# A helical minibinder against a DUF4829 domain

The starting design was a 94-residue minibinder that laid its first and third helices against a DUF4829 domain-containing protein from Lachnospira eligens.

Target: MEDAVKVIKRKFKHMKGFELHKVYFVDDEFSESTLQAVNAKGKKQGWTEKFTQVVYFQTDFQTPIKESDINNPEWEANTEYIHYGWTLARSDGGKWRIISEGY

Starting binder: HRRLYRALRHMYRHQRRRIAEVVENYSGEGVEEFIDEADEYFRRYDPLAEKVEALEEAGGDPEEMDRILRKMEKILDEAARLLRLMVIAALLLN

Here is the predicted structure of the unmutated complex.
């Protein structure tokens, strides 16, 4: 859990002009279903990796004023996002990877 | 109050855009039910947003405005949950 949050904090640290304001841990009723769905998709795409853990949390963050600093086409410049969801997954002993984000 | 309202407006706009994208890319009765349920949340949200704007213009009670904003926040959180369910279902079916 804490290591997954560090992944997101590090991501924001490397994004010019972004400000991470808050991190929420929410009770995630979808963890088991999400794990099944991601592994099923991976199998269809020929992935050999099988994820064994999923975590979900939300953030509040501010995007930069300059549109040119935005590197996600779904994000708008100079905008505050609240309760923005992040789903991360890993295999045993593996690193946390961001597998989904958004509302 | 103004900062929270603006954040909720952006969240609302993103959810509406995400629903429109789903309508374009997916079909079937199951997807339509999710969309209809999401529209119900938006129909509950809209009059509350109008009320916040009216209270803000009239210089209304800050505690009432905050209470309404918290209802709006909860509505959009539930809509976000519904959107997550729709994505999970699509991944499992495809």
């Amino acid at each position: 859990m804490e290591d997954a949050v560090k992944v997101i904090k590090r991501k924001f640290k490397h994004m010019k002009g972004f400000e991470l304001h808050k991190v929420y841990f929410v009770d995630d009723e979808f963890s088991e279903s999400t794990l099944q769905a991601v592994n099923a998709k991976g199998k269809k795409q020929g992935w050999t990796e099988k994820f064994t853990q999923v975590v979900y949390f939300q953030t509040d963050f501010q995007t930069p004023i300059k549109e040119s600093d935005i590197n996600n086409p779904e994000w708008e410049a100079n905008t505050e996002y609240i309760h923005y969801g992040w789903t991360l997954a890993r295999s045993d002993g593996g690193k946390w990877r961001i597998i989904s984000e958004g509302y | 109050h103004r900062r929270l309202y603006r954040a909720l407006r952006h969240m609302y706009r993103h959810q509406r855009r995400r629903i429109a994208e789903v309508v374009e890319n997916y079909s079937g009765e199951g997807v339509e039910e999710f969309i209809d349920e999401a529209d119900e949340y938006f129909r509950r949200y809209d009059p509350l947003a109008e009320k916040v704007e009216a209270l803000e213009e009239a210089g209304g009670d800050p505690e009432e405005m905050d209470r309404i904003l918290r209802k709006m926040e909860k509505i959009l959180d539930e809509a976000a949950r519904l959107l997550r369910l729709m994505v999970i279902a699509a991944l499992l079916l495809n």

All structures and binding effects here were computed, not observed. Helix 1 followed the target's loop from Glu74 to Ile82 and reached its Tyr103. Helix 3 crossed the target's His83 and Phe30, ending near Ala37 and Lys41. Mutations always refer to the binder, and the parent sequence means the best design up to that point.

## Arginines facing the acidic loops

The first design carried p.Arg17Met + p.Arg18Glu in helix 1. Arg17 had formed a salt bridge with target Glu76, while Arg18 grazed target Glu101 and Tyr103. The predicted call was sharply reduced binding. No reliable pose emerged, perhaps because both changes removed positive charge near acidic residues.

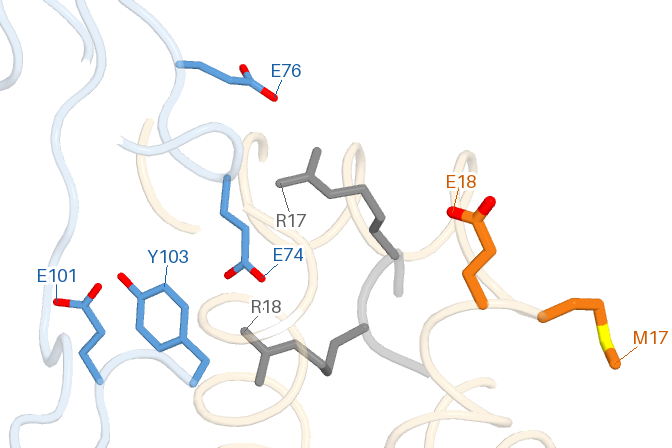
The p.Arg17Met + p.Arg18Glu variant laid onto the earlier pose near target Glu74, Glu76, Glu101 and Tyr103, with old side chains gray, new ones orange and target residues blue. The close-ups each come from a single predicted structure, whose polar contacts are dashed; only those that persist from model to model count as bonds in the text.

Next came p.Arg3Tyr + p.Arg17Tyr + p.Leu92Ile. The arginines had paired with target Glu80 and Glu76, and Leu92 had rested on target Ala37. This variant was predicted to be a far worse binder than the parent sequence. Its placement was uncertain, but tyrosine's inability to form salt bridges offered a plausible cause.

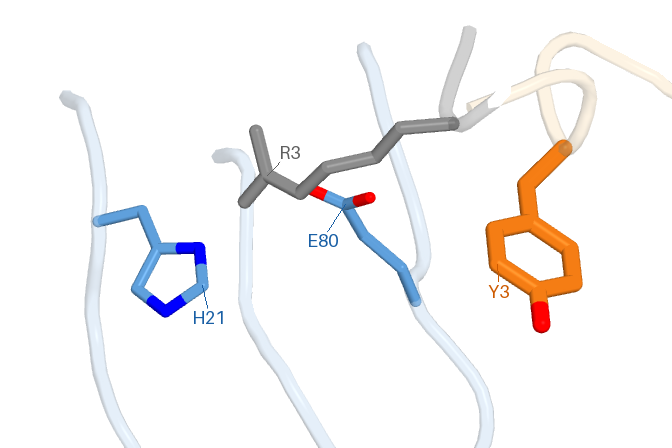
The p.Arg3Tyr site near target His21 and Glu80, laid onto the earlier pose.

In p.Arg84Ile + p.Asn94Ser, helix 3 gave up an arginine that had paired with target Asp28 and lain against target Phe30 and Tyr56. Terminal Asn94 had only brushed target Lys44. Scoring suggested much poorer binding. Without a dependable pose, the loss of arginine's reach and charge remained only a suspect.

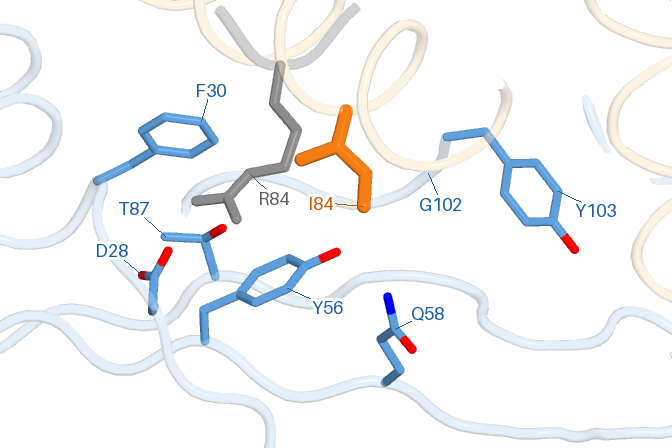
The p.Arg84Ile site near target Asp28, Phe30 and Tyr56, laid onto the earlier pose.

The pair p.Arg17Lys + p.Arg81Gln altered the partners of target Glu76 and Glu29; Arg81 had also covered target Phe30. The prediction was a steep drop in binding, again with no trustworthy pose. Glutamine's lack of charge or lysine's shorter reach might have been responsible.

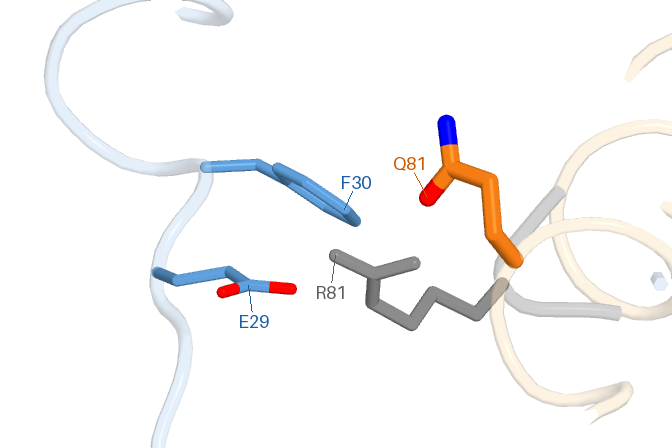
The p.Arg81Gln site near target Glu29 and Phe30, laid onto the earlier pose.

## Helix 1 and the tyrosine patch

With p.His10Ser + p.Arg81Lys, the changes fell on a histidine touching target Thr79 and the arginine beside target Glu29 and Phe30. The variant was a better predicted binder and became the parent sequence. Ser10 met target Tyr81, Lys81 preserved the arginine's contacts, and binder Ala80 reached target Tyr103. A smaller residue at position 10 may have let the helix settle against the loop.

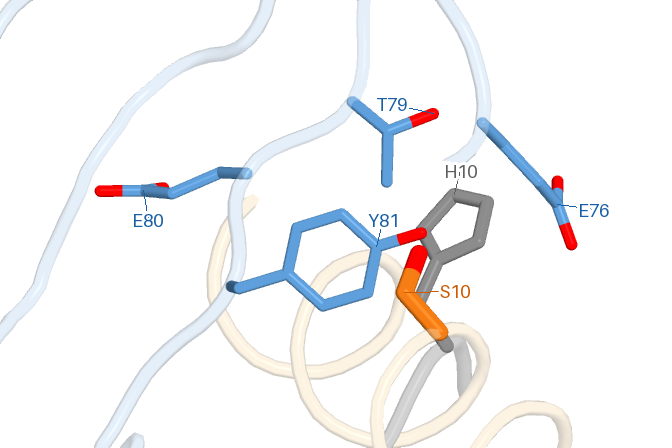
The p.His10Ser site beside target Glu76, Thr79, Glu80 and Tyr81.

The following design combined p.Met11Tyr + p.His14Met + p.Leu91Glu. Met11 had touched target Tyr103, His14 had hydrogen-bonded to target Glu74 and contacted Tyr84 and Tyr103, and Leu91 had lain against target Ala37 and Lys41. Scoring suggested essentially unchanged binding, so the parent stayed. Tyr11 added target Ile82 and His83, Met14 added target Tyr81, and Glu91's backbone bonded to target Lys44. Binder Ala80 lost its contact with Tyr103, so gains and losses may have cancelled.

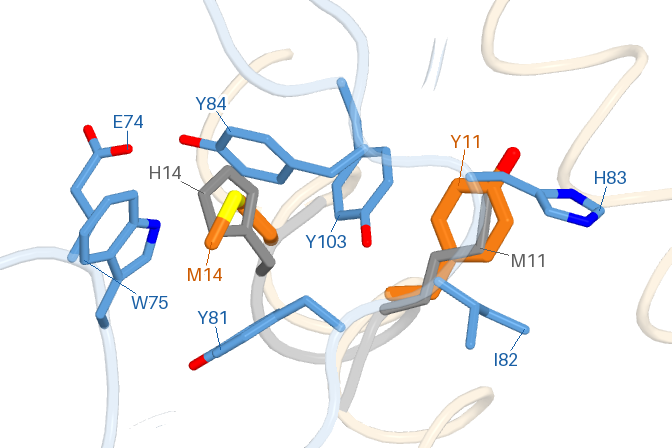
The p.Met11Tyr + p.His14Met sites among target Glu74, Tyr81, Ile82, His83, Tyr84 and Tyr103.

Then p.His14Met + p.Lys81Arg replaced the same histidine and restored arginine where lysine had met target Glu29 and Phe30. The predicted call was enhanced binding, and this became the parent sequence. Arg81 kept those partners, while Met14 packed against target Glu74, Tyr81, Tyr84 and Tyr103. A flexible, nonpolar chain probably suited these rings despite the lost hydrogen bond, although the arginine could also have contributed.

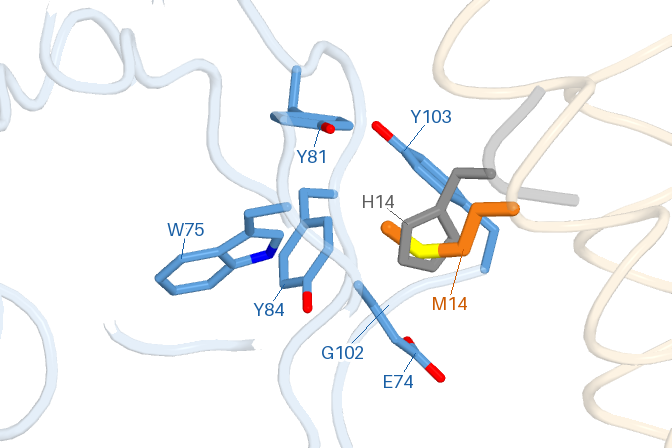
The p.His14Met site among target Glu74, Tyr81, Tyr84 and Tyr103.

In p.Leu4Lys + p.Ser10Tyr + p.Arg84Val, the outgoing residues had respectively skimmed target Ile82, touched target Tyr81, and leaned on target Phe30 and Tyr56. The variant was a worse predicted binder than its parent. Lys4 found no lasting partner, Val84 kept the aromatic contacts, and Tyr10 hydrogen-bonded to target Glu76 and Tyr81. However, the pose shifted, costing binder Arg13 its salt bridge to Glu76 and Met14 some packing. The bulky tyrosine may have displaced its neighbours.

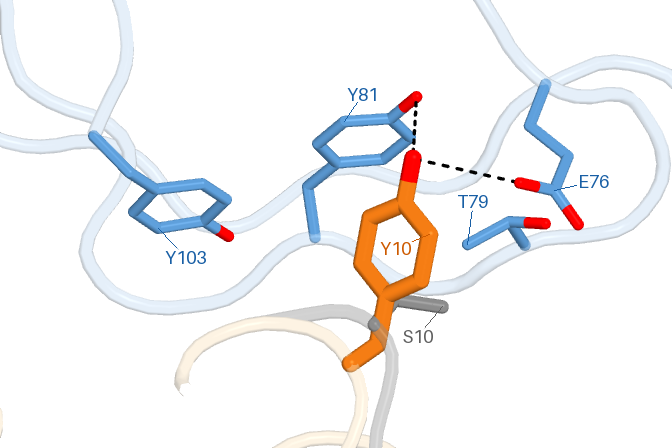
The p.Ser10Tyr site beside target Glu76, Thr79 and Tyr81.

The pair p.Met14Arg + p.Leu85Phe changed the methionine among the target's tyrosines and a leucine on target Phe30. Scoring suggested poorer binding. Phe85 kept the leucine's contact, and Arg14 formed a salt bridge with target Glu74, but binder Arg17 lost its bond to that residue's backbone. The new pairing possibly failed to repay the cost of placing a charge among aromatic rings.

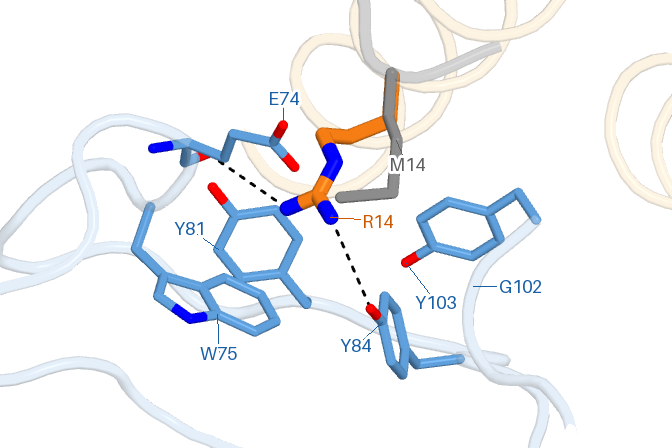
The p.Met14Arg site near target Glu74, Trp75, Tyr81, Tyr84 and Tyr103.

Next, p.Ala7Val + p.Met11Val replaced residues resting on target Ile82 and Tyr103. The prediction was greatly reduced binding. Val7 left Ile82 and merely skirted the neighbouring loop, Val11 touched target Tyr81 and Tyr103, and binder Glu73 lost its hydrogen bond to target His83. Valine branches close to the backbone and is less comfortable in helices, which may have spoiled a close fit.

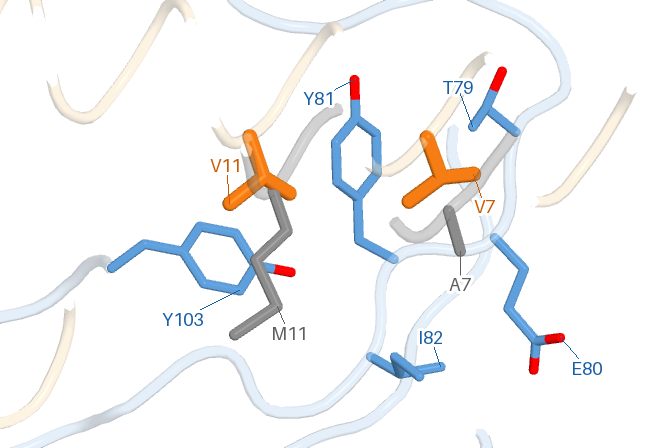
The p.Ala7Val + p.Met11Val sites near target Tyr81, Ile82 and Tyr103.

The design p.Arg6Glu + p.Met11Tyr changed an arginine with no stable partner and the methionine on target Tyr103. It was modelled as a worse binder than the parent sequence. Glu6 stayed unpaired, Tyr11 spread onto target Ile82 and His83, and binder Gln15 left Tyr103. The contacts explained little, though added negative charge might have been unwelcome near an acidic loop.

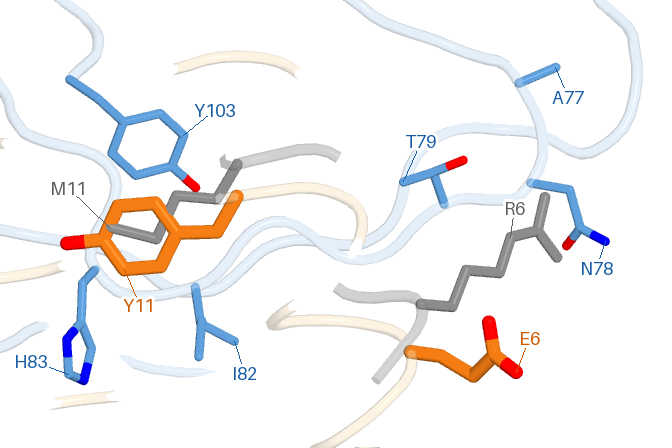
The p.Arg6Glu + p.Met11Tyr sites near target Asn78, Ile82, His83 and Tyr103.

## Helix 3 and the tail

In p.Ala80His + p.Leu91Glu + p.Asn94Ser, Ala80 had touched target Tyr103, Leu91 had covered target Ala37 and Lys41, and Asn94's backbone had bonded to target Lys44. Scoring suggested better binding, making this the parent sequence. His80 retained the packing and hydrogen-bonded to target Tyr56 and the backbone of target Gly102. Glu91 kept the leucine's contacts and formed a salt bridge with Lys44, to which Ser94 also hydrogen-bonded. Adding polar bonds without sacrificing packing probably helped, though no single mutation could be credited.

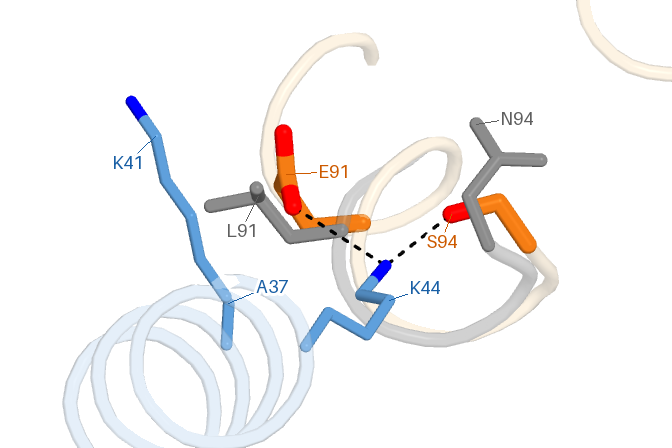
The p.Leu91Glu + p.Asn94Ser sites beside target Ala37, Lys41 and Lys44.

## The middle of helix 1 and the flanks of helix 3

The combination p.Ser10Thr + p.Met11Tyr + p.Glu56Ile altered the residues on target Tyr81 and Tyr103, plus a helix 2 glutamate with no steady target contact. The predicted call was no real effect on binding, and the parent was kept. Thr10 added target Thr79, Tyr11 added target Ile82 and His83, and Ile56 found no partner. Binder Met14 lost target Glu74 and Tyr84, suggesting that packing had simply been redistributed.

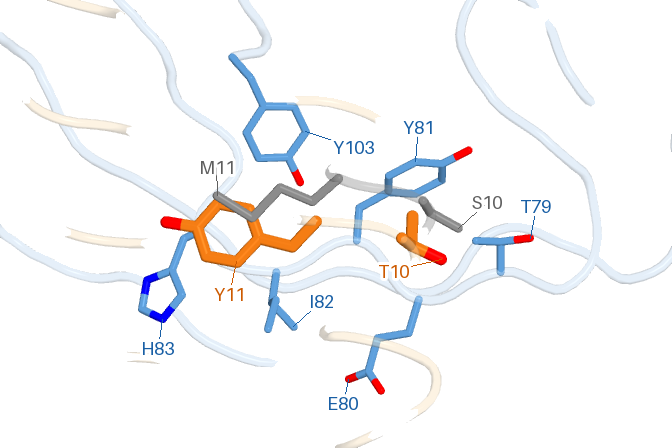
The p.Ser10Thr + p.Met11Tyr sites near target Thr79, Tyr81, Ile82, His83 and Tyr103.

With p.Met11Tyr + p.Leu92Asn, the methionine on target Tyr103 changed alongside a leucine against target Gln36 and Ala37. The variant was a worse predicted binder than its parent. Tyr11 made its usual contacts and Asn92 bonded to the target backbone at Ser33 and Ala37, but binder Glu91 lost its packing and Met14 left target Tyr84. This stretch of target helix seemed to prefer a nonpolar partner at position 92.

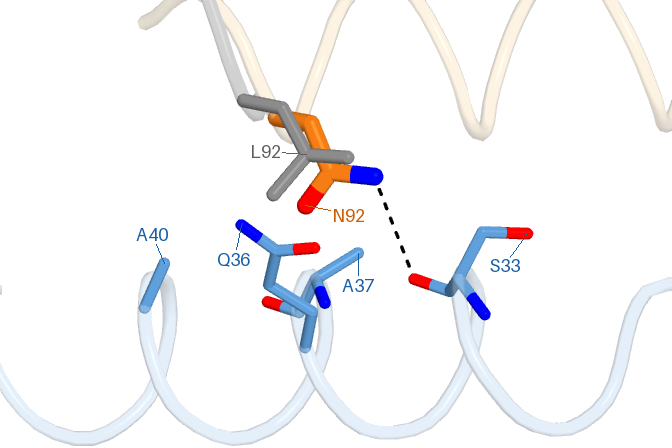
The p.Leu92Asn site beside target Ser33, Gln36, Ala37 and Ala40.

Then p.Ser10Thr + p.Met11Tyr changed only the residues on target Tyr81 and Tyr103. Scoring suggested about the same binding, leaving the parent in place. Both new residues broadened their contacts as before, while Met14 again lost some of its own. The matching outcome implied that p.Glu56Ile had mattered little.

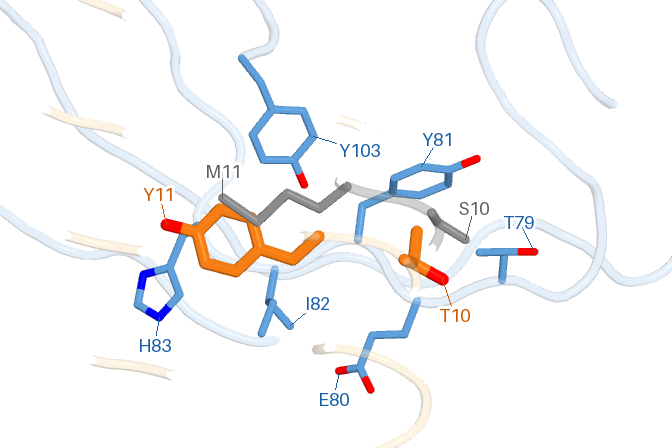
The p.Ser10Thr + p.Met11Tyr sites beside target Thr79 through His83 and Tyr103.

In p.Ser10His + p.Met14Val + p.Arg81Ile, Ser10 had touched target Tyr81, Met14 had spanned the tyrosine patch, and Arg81 had engaged target Glu29 and Phe30. The prediction was severely reduced binding. His10 hydrogen-bonded to Tyr81, but Val14 reached only target Tyr103, Ile81 lost the salt bridge, and binder His80 let go of target Tyr56. Weakening both helices' contacts together probably explained the drop.

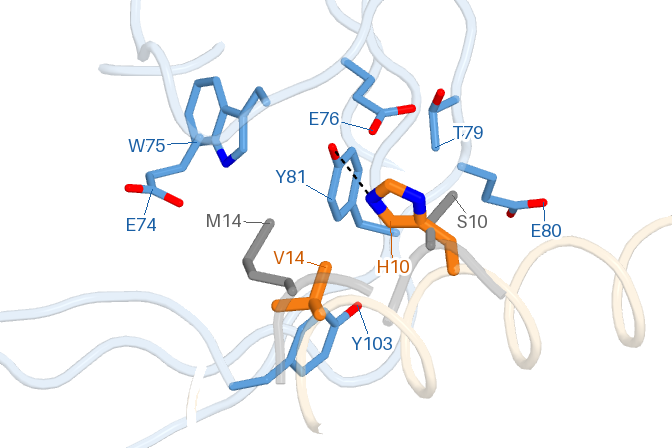
The p.Ser10His + p.Met14Val sites near target Glu74, Glu76, Tyr81 and Tyr103.

## What the target wants

The best design carried p.His10Ser + p.His14Met + p.Ala80His + p.Leu91Glu + p.Asn94Ser. It was predicted to bind far better than the start, with a confidently modelled interface.

Final binder: HRRLYRALRSMYRMQRRRIAEVVENYSGEGVEEFIDEADEYFRRYDPLAEKVEALEEAGGDPEEMDRILRKMEKILDEAHRLLRLMVIAAELLS

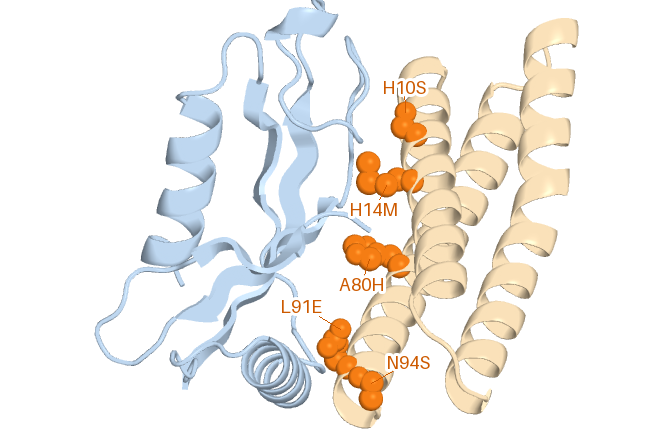
The final complex, with the target pale blue, the binder pale orange and side chains that differ from the start as orange spheres.

Since mutations always came in groups, preferences at single positions remained inferences. On helix 1, the predictions favored small residues at 7 and 10 and methionine at 14, among target Tyr81, Tyr84 and Tyr103. Methionine sufficed at 11, where tyrosine brought no evident gain. Arginines at 3, 13 and 17 met the target's Glu80, Glu76 and Glu74 backbone.

On helix 3, they favored histidine at 80 and positive residues at 81 and 84, facing target Glu29 and Asp28. Binder Glu73 and Asp77 held target His83, and nonpolar residues at 85, 88 and 92 covered the surface from target Phe30 to Ala37. Glutamate at 91 and serine at 94 suited target Lys44.

The predictions argued against removing positive charge near the acidic loops, placing valine at 7, 11 or 14, or introducing a large ring at 10, arginine at 14 or asparagine at 92. New hydrogen bonds were most promising when the surrounding packing survived.